# Designing a minibinder against a DUF3862 protein

Our target today is a DUF3862 domain-containing protein from Methylobacterium, possibly just one domain of it. The site is a stretch of beta strand, approached by a 71-residue minibinder.

Target sequence: MSNLQYTAALAVLLAFGIVPATASECRATRAAYGALKHGMPYHRVVEILGCPGRTVTRMSIGETRRTTYAWQGTGRYGANLTLSFRNGQLTGKSQLGLN

Starting binder: GKFVTMELPIANLNEAIGAERLLEFFKRLGYRPAIKIIVPNEGKTYRFTSFDDALKLVRKLRAKYEREAAQ

Structure prediction before any mutation:
Amino acid sequence: MSNLQYTAALAVLLAFGIVPATASECRATRAAYGALKHGMPYHRVVEILGCPGRTVTRMSIGETRRTTYAWQGTGRYGANLTLSFRNGQLTGKSQLGLN
Amino acid sequence: GKFVTMELPIANLNEAIGAERLLEFFKRLGYRPAIKIIVPNEGKTYRFTSFDDALKLVRKLRAKYEREAAQ
Repeated sequence: MSNLQYTAALAVLLAFGIVPATASECRATRAAYGALKHGMPYHRVVEILGCPGRTVTRMSIGETRRTTYAWQGTGRYGANLTLSFRNGQLTGKSQLGLN
Repeated sequence: GKFVTMELPIANLNEAIGAERLLEFFKRLGYRPAIKIIVPNEGKTYRFTSFDDALKLVRKLRAKYEREAAQ
């Protein structure tokens, strides 16, 4: 009875994916912002920032696709990074309060 | 033609305000829309082919989030 209870408890914990996640929410830095270049594909931006962004807007205007993503920053309260892509390539970057 | 498709997640007041301004902008410019509004807090997705219909929802969500922020 007791060994079966411990085995079932371990199986339940593992099934719920209770594994420590060392990755906290990714935060954009001033240095990473400076490394971003016009024309970069999104996957390169994700490599530099260390995480995907949150989709803010996705639009298609004629044959042009535009996507805007946001990240939290490492700076003071409300620090953030916003990146705009045209057809998968970085065309605009904006930041507020990044360290 | 002069078409726009838009995917607008609206989970908070700032996103509702931004969505309203984008919809008004493209409406004023005379675009023909296909609009998808994702409301994660409700687990719902809404689709519109009219700016006015989408704006009705967005303004309702904005008013809701304004009340929640005041509490």

The binder lays its first strand alongside target residues Arg54 to Ile61, while its first helix and a loop also reach the site. Every structure and binding verdict here comes from computation rather than experiment. Each mutant carries one replacement in the binder and is compared with the best design so far, which I'll call the template.

## 1. M6S

We begin in the binder's strand, where Met6 packs against the target's Met59. Our calculations indicate that M6S disfavors complex formation. No reliable pose emerges, but small, polar serine probably leaves that greasy neighbor uncovered.

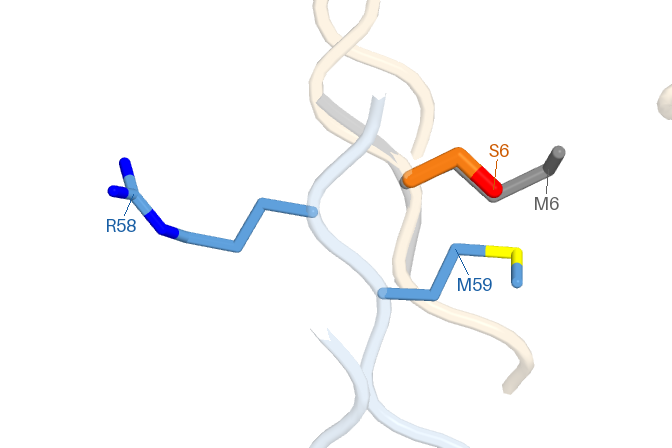
M6S laid onto the template's pose near target Arg58 and Met59, with the old side chain gray, the new one orange and target residues blue. Throughout, dashed lines are the polar contacts of just the one model drawn; a bond that most other predictions lack is treated as absent in the text.

## 2. M6V

Now the same methionine, resting on target Met59, becomes valine. Computed against the template, M6V is negative for binding. The complex is uncertain, though the result suggests that being hydrophobic is insufficient without methionine's reach.

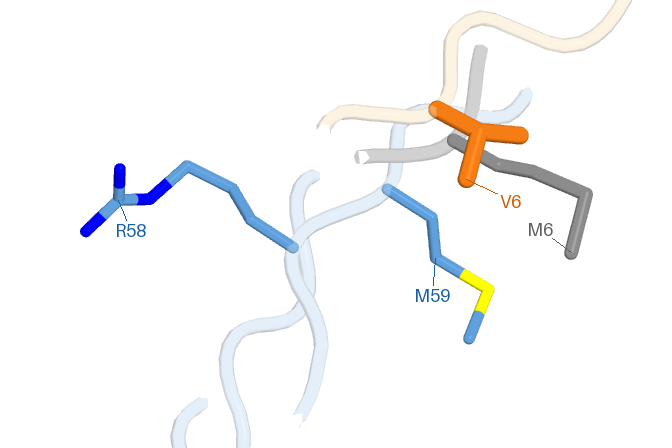
M6V near target Arg58 and Met59.

## 3. L22I

Over in the binder's helix, Leu22 just grazes the target's Thr57. L22I renders the binder less potent in our predictions, with no dependable placement. Isoleucine branches closer to the backbone, which may suit the helix or its packing less well.

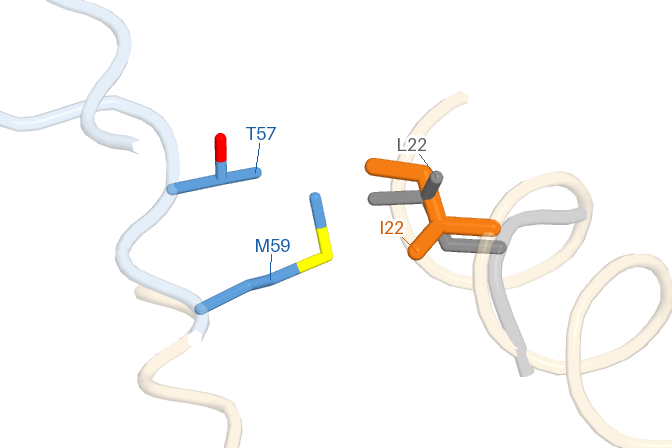
L22I near target Thr57 and Met59.

## 4. M6Y

What about a ring where Met6 meets the target's Met59? The calculations indicate that M6Y disfavors the complex, and its geometry is unresolved. Taking the substitutions here together, I infer a preference for a long, flexible, nonpolar side chain.

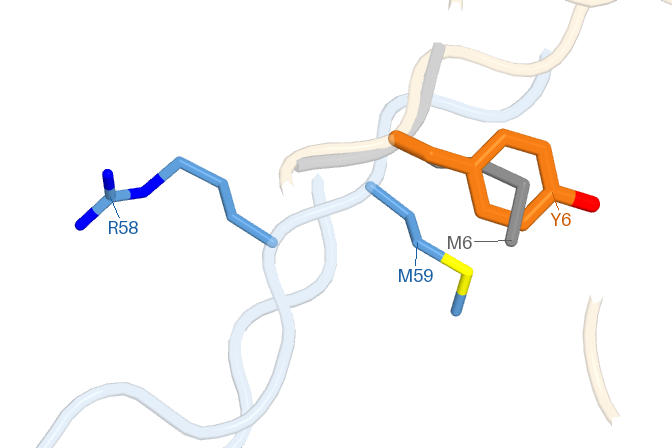
M6Y laid onto the template's pose near target Arg58 and Met59.

## 5. Y31K

The binder's loop residue Tyr31 leans on the target's Ile61. For Y31K, the computed outcome is negative for binding. We get no trustworthy pose, but charged lysine is plausibly a poor substitute for a ring beside isoleucine.

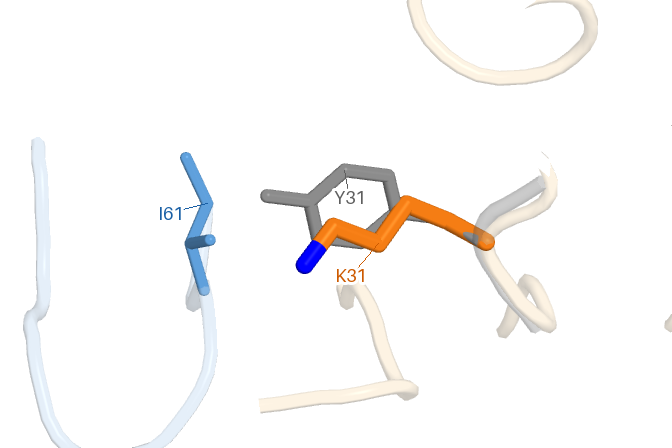
Y31K near target Ile61.

## 6. L8Y

Back in the binder's strand, Leu8 packs on the target's Thr57. L8Y is predicted to make the binder less potent. The model cannot place it with confidence; perhaps tyrosine is too bulky for this spot.

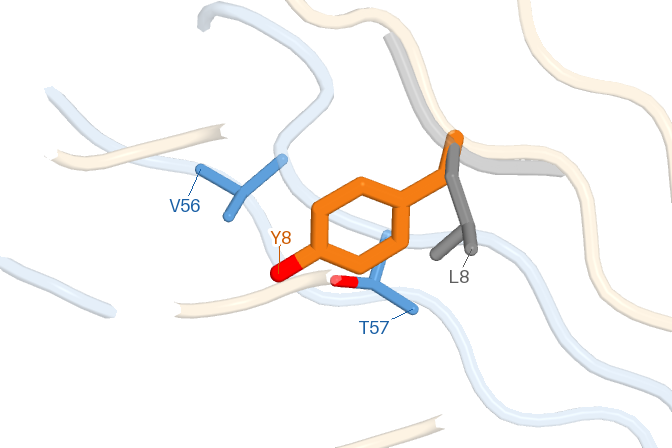
L8Y laid onto the template's pose near target Val56 and Thr57.

## 7. F3L

Near the binder's N-terminus, Phe3 only brushes the target's Ser60, Ile61 and Gly62. Our calculations indicate that F3L favors complex formation, so it becomes the template. Leucine touches those residues just as lightly, but the binder's Lys2 now packs on Ile61. The benefit may be indirect, with a smaller side chain letting the strand's end settle.

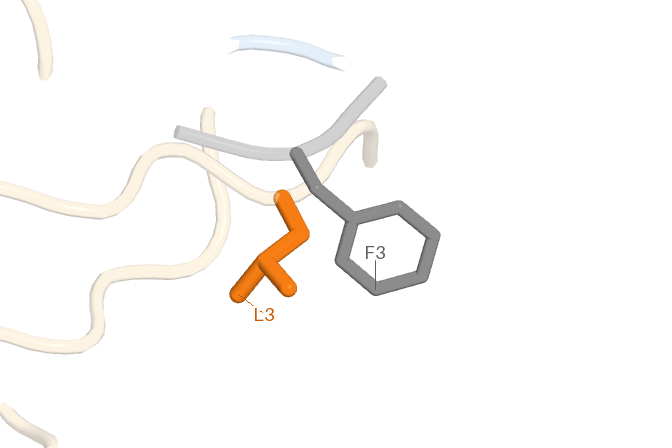
F3L, with no target residue close enough to be drawn.

## 8. L22Y

In this new template, the binder's Leu22 packs on both Thr57 and Met59 of the target. The computed result for L22Y is strongly negative for binding. No convincing pose appears, and I suspect the large ring crowds the space between helix and target.

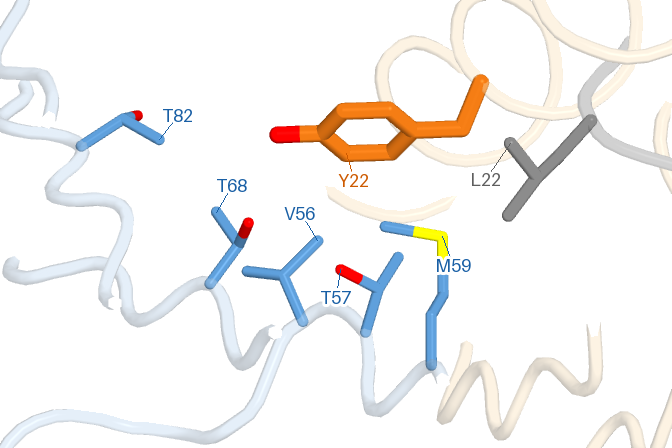
L22Y near target Val56, Thr57, Met59, Thr68 and Thr82.

## 9. L22R

Next, arginine takes over from the leucine against target Thr57 and Met59. L22R renders the binder less potent, by prediction. Arg22 still packs on Thr57 but loses Met59, and the binder's Lys2 leaves Ile61. A charged tip probably sits poorly on this largely nonpolar patch.

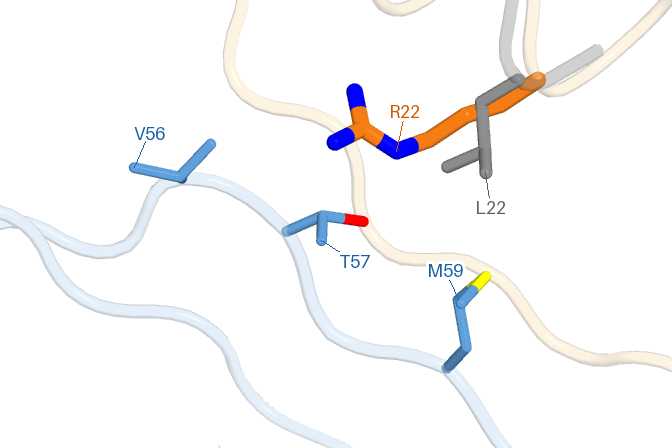
L22R near target Val56, Thr57 and Met59.

## 10. L22Q

Glutamine offers an uncharged alternative to Leu22 beside target Thr57 and Met59. The calculations indicate that L22Q strongly disfavors the complex, leaving its pose in doubt. With isoleucine, tyrosine and arginine also falling short, both leucine's shape and its hydrophobicity seem to matter.

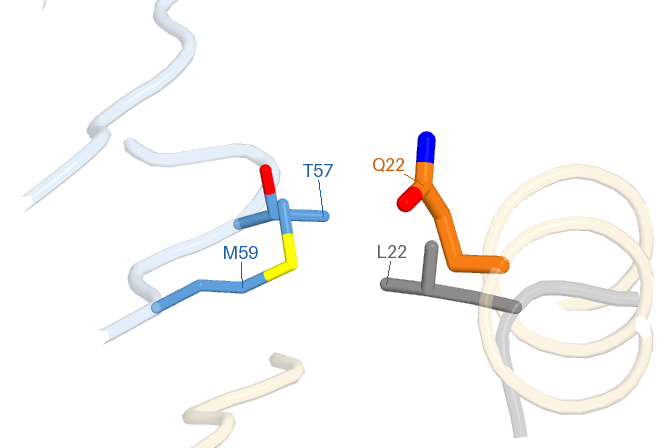
L22Q near target Thr57 and Met59.

## 11. Y31L

We return to Tyr31, which covers the target's Ile61, and try leucine. Computed against the template, Y31L is negative for binding, without a credible pose. Since neither lysine nor leucine serves, the broad aromatic ring may be what counts.

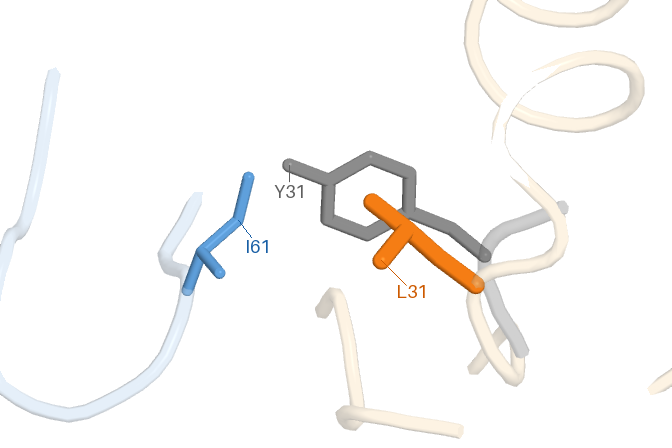
Y31L near target Ile61.

## 12. L8N

Here Leu8, the partner of target Thr57, becomes the similarly sized but polar asparagine. L8N is predicted to leave the binder far less potent. Its placement is unreliable, but alongside the tyrosine result, this points to a need for a medium-sized hydrophobic residue.

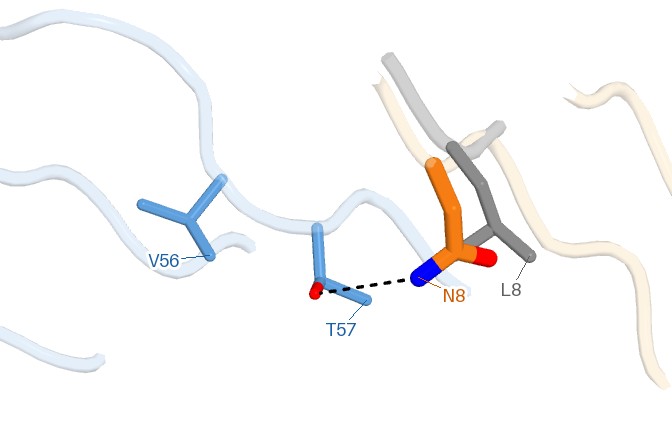
L8N near target Val56 and Thr57.

## 13. L3Y

The template's Leu3 skims target Ser60, Ile61 and Gly62. Our calculations indicate that L3Y disfavors complex formation, and no firm pose results. Leucine outranks both aromatic residues here, although such faint contacts do not explain why.

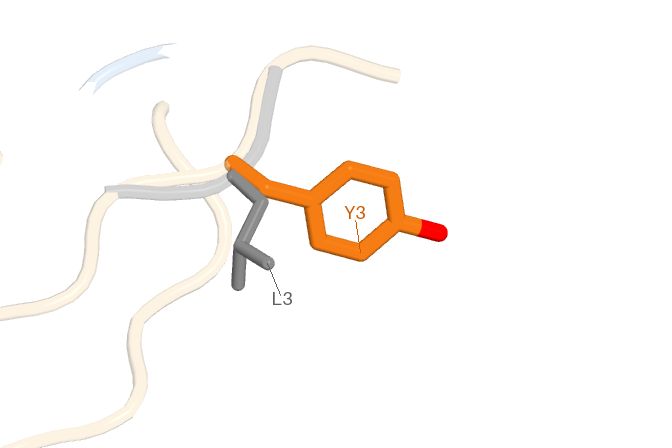
L3Y laid onto the template's pose, with no target residue close enough to be drawn.

## 14. E15D

Glu15, in the binder's helix, forms a salt bridge with the target's Arg54. The computed outcome of E15D is strongly positive for binding, and we carry it forward alongside F3L. Aspartate makes the same bridge, so the contacts alone don't explain the gain. Its shorter side chain might hold the charge in place with less loss of flexibility.

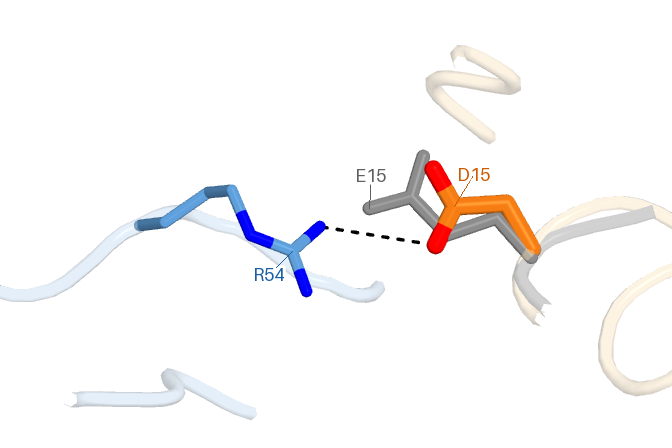
E15D near target Arg54.

## 15. F26Y

Further along that helix, Phe26 packs on the target's Met59 and Ile61. F26Y renders the binder neither more nor less potent in the model, so the template stands. Tyrosine keeps both partners, suggesting that the ring does the work and the hydroxyl is merely tolerated.

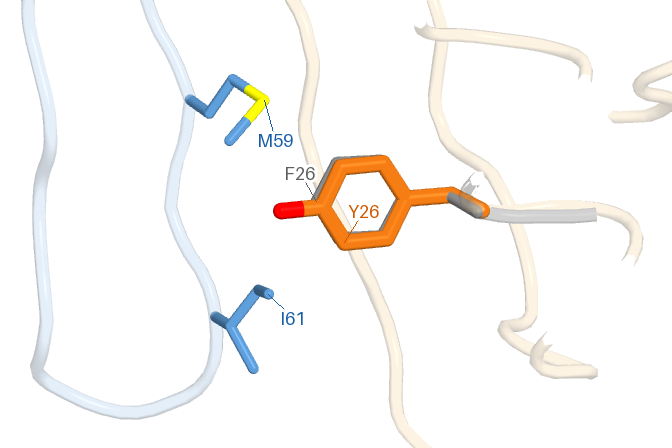
F26Y near target Met59 and Ile61.

## 16. P9H

By now, Pro9 in the binder's strand makes only glancing contact with target Thr55 and Val56. Our calculations indicate that P9H strongly favors the complex, and it joins the template. His9 packs on both residues and forms a backbone-to-backbone hydrogen bond with Val56. Proline has no backbone NH to donate, so replacing it likely lets the strand pairing extend.

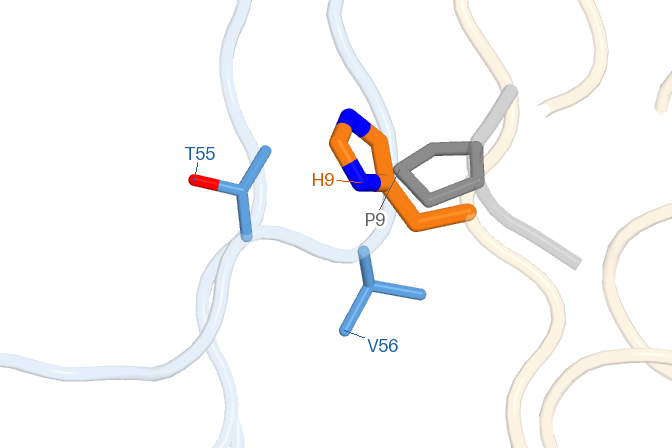
P9H near target Thr55 and Val56.

## 17. E7Q

The binder's Glu7 engages target Arg58 through backbone hydrogen bonding, packing and a salt bridge. Computed against the template, E7Q is flat for binding, and we keep glutamate. Glutamine gives up the salt bridge while preserving the rest, so the charge appears to contribute little.

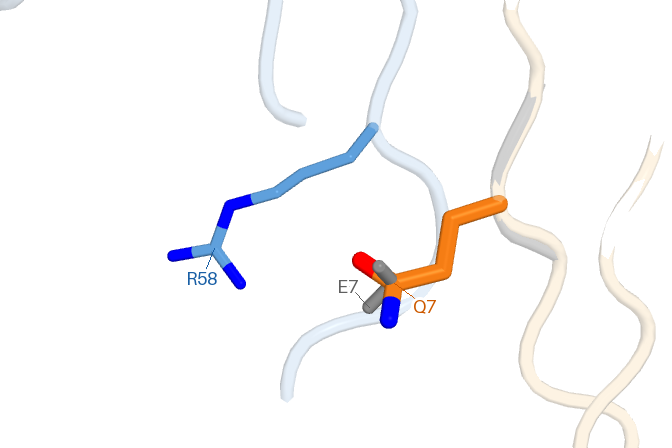
E7Q near target Arg58.

## 18. H9Y

His9 packs on target Thr55 and Val56 and pairs with Val56's backbone. H9Y leaves predicted potency about the same, and histidine stays. Tyrosine reproduces those interactions, which fits the idea that a free backbone NH and some packing matter more than the particular ring.

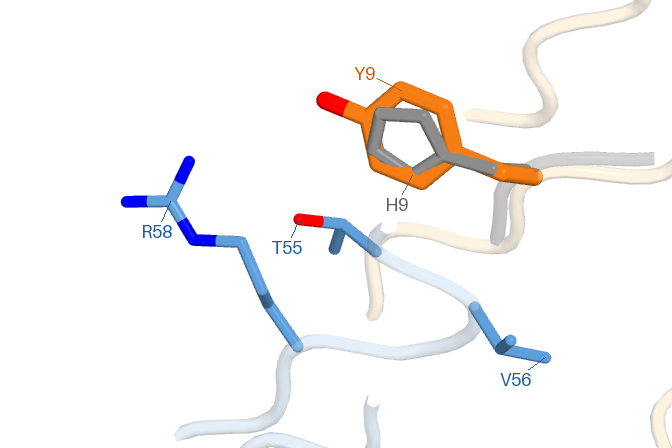
H9Y near target Thr55, Val56 and Arg58.

## 19. T5F

In the current template, Thr5 holds the target's Ser60 through backbone hydrogen bonding. The calculations indicate that T5F is neutral toward complex formation, so threonine remains. Phenylalanine keeps the pairing and adds packing on Ser60, which suggests that the backbone matters most here.

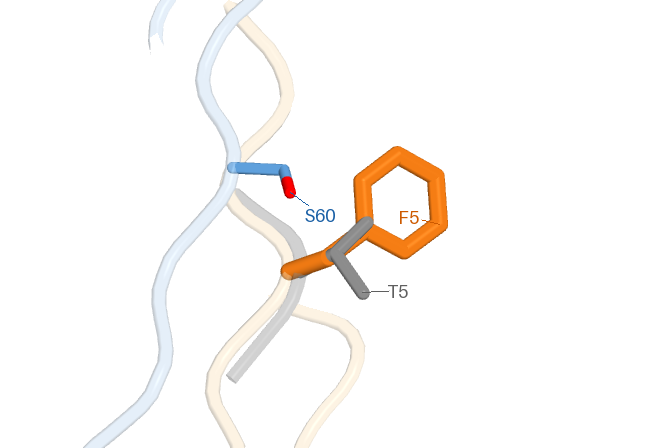
T5F near target Ser60.

## What this target wants from a binder

The best design combines F3L, E15D and P9H. It is predicted to bind far better than the starting design, with a confidently modelled interface.

Final binder: GKLVTMELHIANLNDAIGAERLLEFFKRLGYRPAIKIIVPNEGKTYRFTSFDDALKLVRKLRAKYEREAAQ

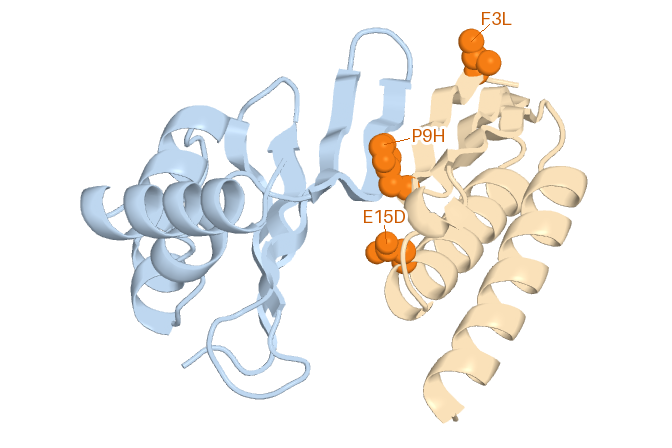
The final complex, with the target pale blue, the binder pale orange and side chains that differ from the start as orange spheres.

First, the predictions favor continuous strand pairing, from binder positions 5, 7 and 9 to target Ser60, Arg58 and Val56. These positions tolerate some variety: threonine or phenylalanine at 5, glutamate or glutamine at 7, and histidine or tyrosine, rather than proline, at 9.

Second, they favor closely fitted hydrophobic packing over the target's Thr57, Met59 and Ile61. On the binder, that means Met6, Leu8, Leu22, phenylalanine or tyrosine at 26, and Tyr31. Val4 also rests on Ile61 in the final model, though it is never varied. At the edges, the calculations prefer aspartate at 15, opposite target Arg54, and leucine over an aromatic at 3.

Finally, the predictions argue against polar or charged replacements at 6, 8, 22 and 31, and against bulky tyrosine at 6, 8 and 22. Even hydrophobic swaps at 6, 22 and 31 are disfavored. Most of those mutants lack a reliable pose, so the structural reasons remain inferences, but this part of the target appears to select for shape as well as hydrophobicity.